The target was a phosphoribosyltransferase domain-containing protein from a Bdellovibrionales bacterium, although the sequence used may represent only one domain of it.

Target sequence: MTSQIPPHLSLYATRKEIHERVQKAAVKINAWAGEVLAQTNEQVLGLCILRGGVFFFSDLLRQMSVSVEPAFCRTWSYSSRTNQQVNKSVRVNVEDVVAEGRAILLVDDICDSGSTLRKLSNVLLDLGATDVRSVVLVHREVAVPNYQPTWTIFQHAGPQWFVGYGMEDRNRYANLPDLYTMAGQTEGSP

The starting binder was a 124-residue nanobody: QVQLQQSGGGLVQAGGSLRLSCAASGRTDSILSVGWFRQAPGKEREFVGGIHWFVGRTTYADSVRGRFTISRDDAKATVYLQMNSLKPEDTAVYYCATRKKGGNMTDRSEYDIWGQGTQVTVSS

Backbone model:
């Protein structure tokens, strides 16, 4: 059954285009994962940042010819007030991740400034990871970048919100097989 | 720039408990980890335990493992050191400190911002 696409969603990329781009990225990532296995006799640990990255993570790993151990972590936002300032922050749960001696691939749906990926990479290295690399489905260009993903599927300029292919708006639209942008603004100017 | 304000401490009998606090302010988003150190008279500062600010993972020195617990309150940007089953050997000035880069959490030279220190005295 084909669902009607709500009129406020604009097609960004079809499932076919997504698949083709993921295949190309998988070739590069597979080369690195093969080197890690050959040099260390240990798989790369693929760490998927939930929830928006799940569909991408699944498809990426299924394109790999070298085995990658899947792992997952959750994130959430919180606010704090110190010295009459309100600070917005992100926490990531890595309690179940064994980083010691592992090369790690971080997999995420979207990267803007890269602050979350940078912080997570620094912590994983501190916990004994031998290498930390990252791949994101969408890398959003920003004026002052804080971190560059190792691999990127789509490079995007602009403030649009993404849905589909596992990405959500208020728990909706993750099931759509194509990737869309939404009408309206979350940040920035026209 | 990060600032640290410590509170808690005092005198307690052996076997007792104390809770120390370390409130962070300023650019707390730059903190990789918060470490607790202690310094007994005539000795160098030694690592007690630490917490990765971003992920909440804790590490403890062997001398305190199982007795001390580190936690945090995200809303207050505050880290706590809960000290149970205290021994006279735990008597020291306790410091909290922050570091911004990966490396060795137990190495005091990697910490750049320090709290003012809090005296803990455990009587026998």
């Amino acid at each position: 059954m084909t669902s009607q696409i709500p009129p406020h969603l604009s097609l960004y990329a079809t499932r076919k285009e997504i698949h083709e781009r993921v295949q190309k990225a998988a070739v590069k990532i597979n080369a690195w994962a093969g080197e890690v296995l050959a040099q260390t006799n240990e798989q790369v640990l693929g760490l998927c940042i939930l929830r928006g990255g799940v569909f991408f993570f699944s498809d990426l790993l299924r394109q790999m010819s070298v085995s990658v151990e899947p792992a997952f972590c959750r994130t959430w936002s919180y606010s704090s007030r110190t010295n009459q300032q309100v600070n917005k922050s992100v926490r990531v749960n890595v309690e179940d991740v064994v980083a010691e001696g592992r090369a790690i691939l971080l997999v995420d749906d979207i990267c803007d400034s890269g602050s979350t990926l940078r912080k997570l990479s620094n912590v994983l290295l501190d916990l004994g990871a031998t290498d930390v690399r990252s791949v994101v489905l969408v890398h959003r260009e920003v004026a002052v970048p804080n971190y560059q993903p190792t691999w990127t599927i789509f490079q995007h300029a602009g403030p649009q919100w993404f849905v589909g292919y596992g990405m959500e708006d208020r728990n909706r639209y993750a099931n759509l097989p194509d990737l869309y942008t939404m009408a309206g603004q979350t940040e920035g100017s026209p | 720039q990060v600032q640290l304000q410590q509170s808690g401490g005092g005198l307690v009998q052996a076997g007792g408990s104390l809770r120390l606090s370390c409130a962070a302010s300023g650019r707390t988003d730059s903190i990789l980890s918060v470490g607790w150190f202690r310094q007994a008279p005539g000795k160098e500062r030694e690592f007690v335990g630490g917490i990765h600010w971003f992920v909440g993972r804790t590490t403890y020195a062997d001398s305190v493992r199982g007795r001390f617990t580190i936690s945090r309150d995200d809303a207050k940007a505050t880290v706590y050191l809960q000290m149970n089953s205290l021994k006279p050997e735990d008597t020291a000035v306790y410091y909290c400190a922050t570091r911004k880069k990966g490396g060795n959490m137990t190495d005091r030279s990697e910490y750049d911002i320090w709290g003012q220190g809090t005296q803990v005295t455990v009587s026998s």

The site combined a helical face, running from target T116 to L127, with strand and loop residues in the stretches Y78 to N83 and V90 to V97. Residues are numbered sequentially along each chain, without an antibody numbering scheme. All structures and binding effects described here were model predictions, and experiments might show otherwise. Each design carried one mutation added to the best design so far, the incumbent, and was compared with it.

The first design introduced T28L in CDR1 and scored above the starting nanobody. The threonine had only grazed target N87, and the leucine made similarly marginal contact with S80 and N87. These contacts did little to explain the gain, but the design became the incumbent and L28 was carried forward.

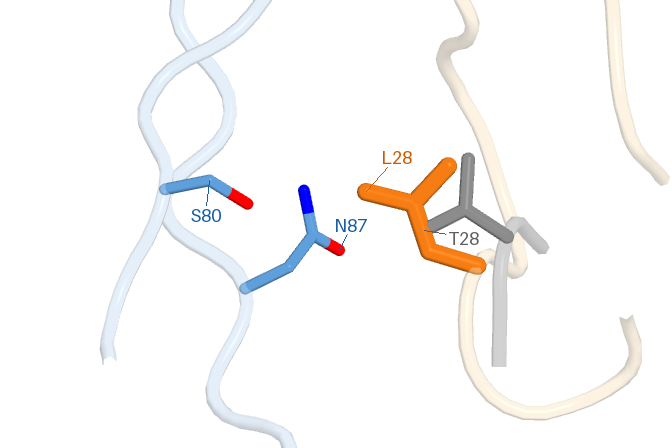
T28L is shown beside target S80 and N87, with the old side chain in gray, the new one in orange and the target's residues in blue. The close-ups each come from a single predicted structure, whose polar contacts are dashed; the description keeps to bonds found in a majority of the models.

R99K, in CDR3, scored far below the incumbent. The arginine had formed a salt bridge with target D126, whereas with lysine the nanobody could not be placed on the target with confidence. Since both residues are positively charged, the position probably needed more than charge, perhaps the reach and multiple hydrogen-bond donors of the guanidinium group.

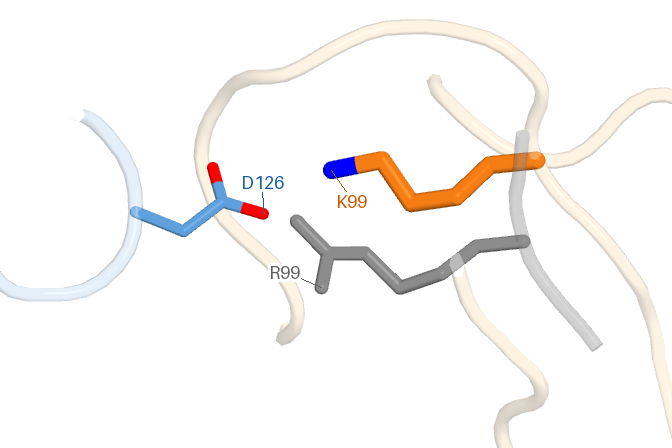
R99K is shown with target D126.

The CDR2 mutation H52Y was also far inferior by the score. The histidine had rested against target V123, D126 and L127 and hydrogen-bonded to D126. The tyrosine design yielded no reliable complex, so there were no new contacts to interpret. One possibility was that the larger ring could not be accommodated against the helix in this incumbent.

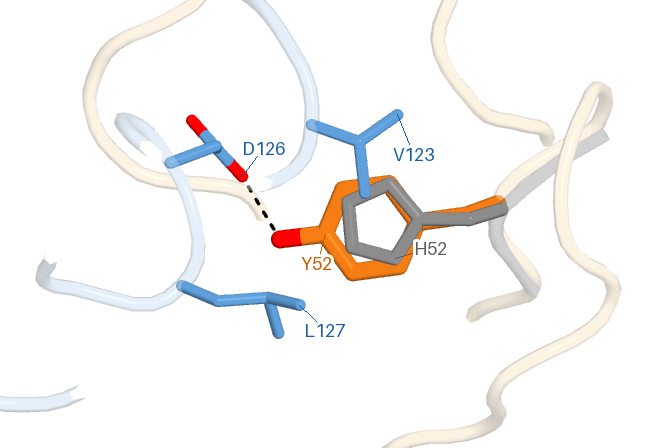
H52Y is shown with target V123, D126 and L127.

With R57Y, also in CDR2, the score fell far below that of the incumbent. The arginine had hydrogen-bonded to the backbone of target V94 and V97 while lying against L127, and without it the binding mode became uncertain. Arginine can offer several donors to backbone carbonyls from the end of a flexible chain, which a rigid ring with one hydroxyl was unlikely to reproduce.

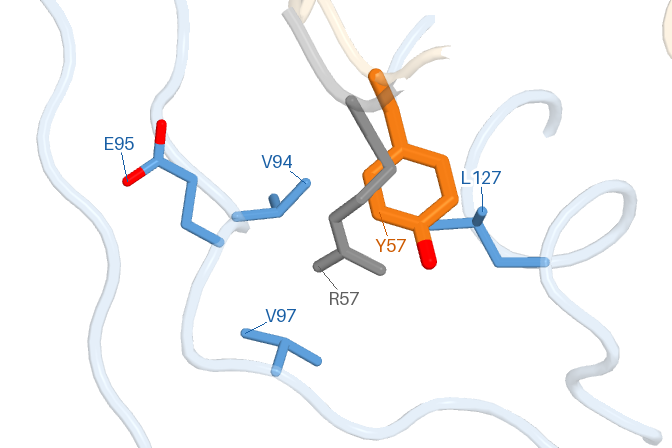
R57Y is shown with target V94, E95, V97 and L127.

A design bearing G103M in CDR3 scored far below the incumbent. The glycine lay at the edge of contact with target D126, and in the starting design its backbone had hydrogen-bonded to that residue. Methionine left the complex without a dependable placement. Glycine permits close approaches and backbone angles that other residues disfavor, and the loop may have relied on either.

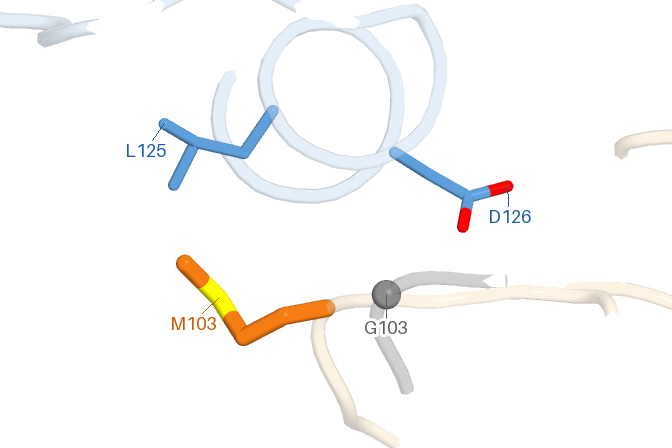
G103M is shown with target L125 and D126.

V55L, in CDR2, proved far inferior by the score. The valine had nestled among three target valines, V92, V94 and V123, and no trustworthy pose emerged for leucine. Because the mutation preserved hydrophobic character, shape was the likelier cause: a longer side chain, branched farther from the backbone, may not have fitted this patch.

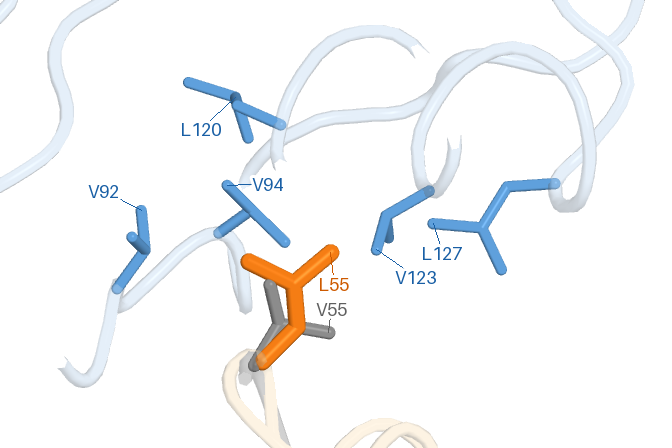
V55L, laid onto the earlier design's pose, is shown with target V92, V94, L120, V123 and L127.

The next design returned to binder position 57 with R57V and scored below the incumbent. Valine retained only faint contact with target V94 and L127, and the arginine's hydrogen bonds to the backbone of V94 and V97 were gone. The loss was smaller than with tyrosine, which suggested that a small residue gave up those bonds without adding the difficulty of housing a ring.

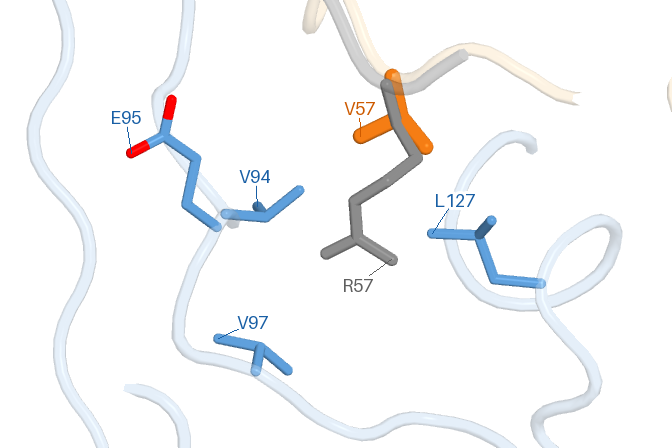
R57V is shown with target V94, E95, V97 and L127.

G102L, in CDR3, scored far above the incumbent. Where the glycine had merely brushed target D126, the leucine lay against N122, L125 and D126. It probably helped by covering more of the helix, pairing a nonpolar side chain with L125 and the carbon atoms of its polar neighbors. Binder H52 ceased to pack against D126, although it kept its hydrogen bond there. This design, containing T28L and G102L, became the incumbent.

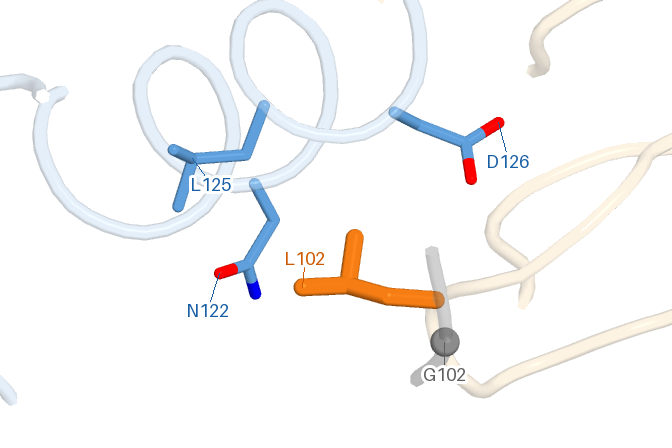
G102L is shown with target N122, L125 and D126.

The CDR2 mutation F54Y gave a design far inferior by the score. The phenylalanine had sat between strand and helix, contacting target V90, V92, T116, K119 and L120. Tyrosine preserved the backbone-to-backbone hydrogen bond with V92, but packed only against K119 and V123. Elsewhere, the backbone of binder G103 lost the hydrogen bond to target D126 that it made in the incumbent. The added hydroxyl was presumably a poor match for this largely nonpolar pocket and displaced the ring.

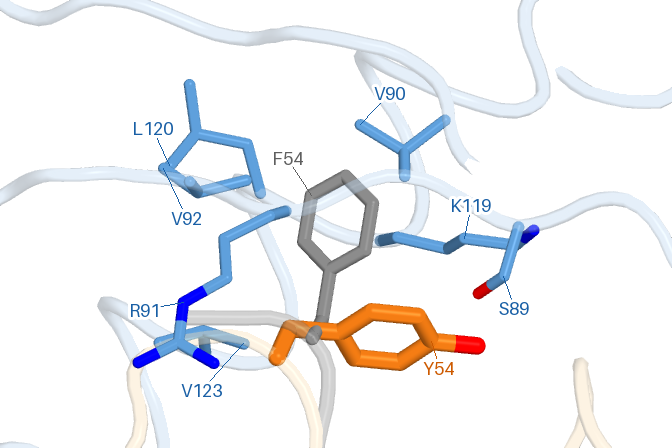
F54Y is shown with target S89, V90, R91, V92, K119, L120 and V123.

L32Y, in CDR1, likewise scored far below the incumbent. The leucine had lain against target V123 and D126, and its replacement left the position of the nanobody unresolved. A broad, rigid ring may have crowded a part of the helix that an aliphatic side chain could approach comfortably.

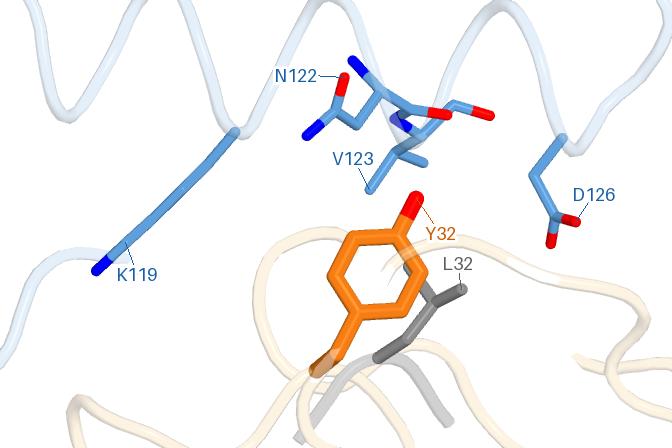
L32Y is shown with target K119, N122, V123 and D126.

When G103K was introduced in CDR3, the result was far inferior by the score. The glycine had hydrogen-bonded through its backbone to target D126, and the lysine design produced no convincing complex, despite bringing a positive charge near an acidic residue. Taken with the methionine result, this suggested that a long side chain, charged or neutral, disturbed the loop's approach to the helix.

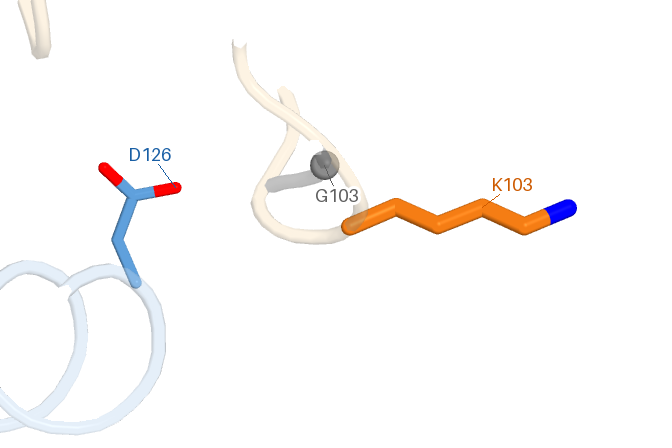
G103K is shown with target D126.

R57W scored far below the incumbent. The arginine's bonds to the backbone of target V94 and V97, and its contact with L127, gave way to an uncertain binding mode. Tryptophan offered ample nonpolar surface but only one side-chain donor. All three replacements at this CDR2 position were thus consistent with a need for arginine's reach and hydrogen bonding, with the aromatic residues tolerated least.

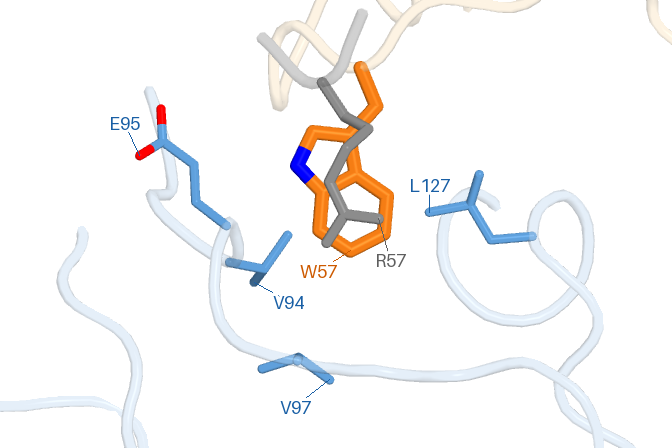
R57W is shown with target V94, E95, V97 and L127.

H52Y was then applied to the incumbent containing L102, and this time the design was superior by the score. Here the histidine had packed against target V123 and L127 and hydrogen-bonded to D126. Tyrosine kept all of these interactions and restored packing against D126. The two H52Y designs differed only by G102L, so the effect depended on that background. The leucine may have steadied the complex or shifted it enough to admit the larger ring, although the contacts did not establish how. Y52 was retained in the new incumbent.

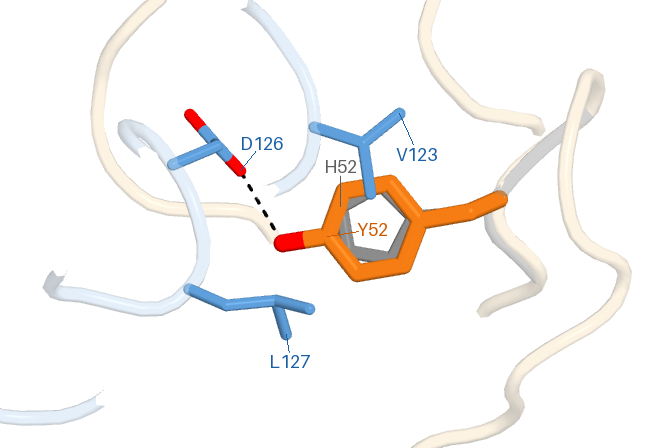
H52Y is shown with target V123, D126 and L127.

Y52R scored far below that incumbent. The tyrosine had covered target V123, D126 and L127 while hydrogen-bonding to D126, and arginine yielded no well-defined complex. A salt bridge might have seemed plausible, but binder R99 already paired with D126. The position appeared better served by a ring able to combine packing with a hydrogen bond, provided that the surrounding interface accommodated it.

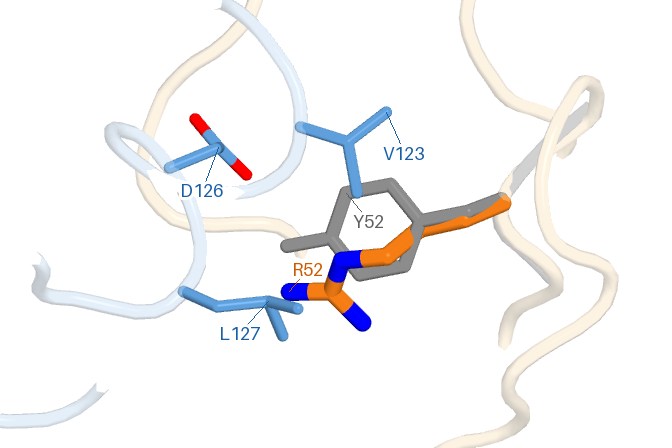
Y52R, laid onto the earlier design's pose, is shown with target V123, D126 and L127.

W53Q, in CDR2, was far inferior to the incumbent by the score. The tryptophan had only skimmed target Y78, whereas the glutamine made a backbone hydrogen bond to R91, so the contacts did not account for the loss. The large ring may have supported the conformation of the loop carrying binder Y52, F54 and V55.

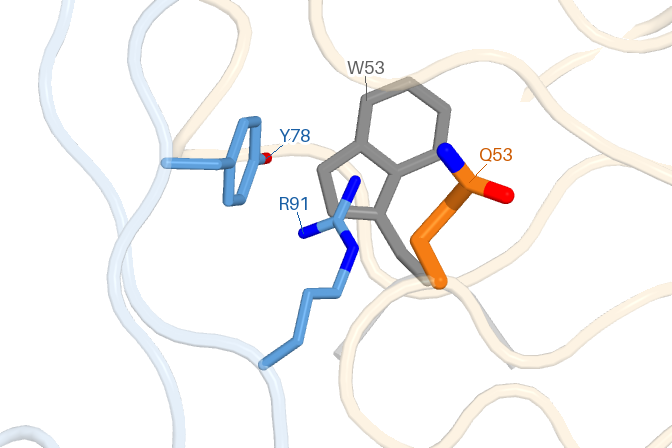
W53Q is shown with target Y78 and R91.

The best design overall combined T28L, G102L and H52Y. It scored far above the starting nanobody, and its interface was predicted with confidence.

Its sequence was: QVQLQQSGGGLVQAGGSLRLSCAASGRLDSILSVGWFRQAPGKEREFVGGIYWFVGRTTYADSVRGRFTISRDDAKATVYLQMNSLKPEDTAVYYCATRKKLGNMTDRSEYDIWGQGTQVTVSS

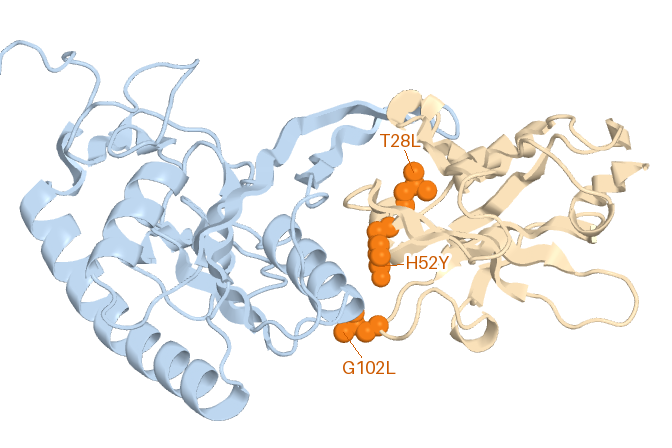
The whole final complex is shown with the target in pale blue, the binder in pale orange and the side chains that differ from the start as orange spheres.

Taken together, the predictions favored a binder that enclosed target D126 and covered the nonpolar surface beside it. That aspartate received a salt bridge from binder R99 and hydrogen bonds from Y52 and the backbone of G103, while leucines at binder positions 32 and 102 lay along the helix. Tyrosine was preferred to histidine at position 52 only once L102 was present. Between helix and strand, the predictions favored an unsubstituted phenyl ring at binder position 54 and a compact valine at 55, with arginine at 57 to reach the backbone of target V94 and V97. Leucine at 28 and tryptophan at 53 were also preferred, despite little direct contact. The framework added hydrogen bonds from binder R72 and A75 to target Y78 and R81, respectively, and a salt bridge from D74 to target R91, a charge that also lay close to the like charge of R72. None of these framework positions was varied.

The predictions disfavored long side chains at binder position 103, extra bulk at 32 or 55, a hydroxyl on the ring at 54, arginine at 52 and every tested replacement of R57 or R99. Even conservative exchanges were costly within the existing interface, and the largest predicted gain came from placing a hydrophobic side chain where the binder had left part of the helix uncovered.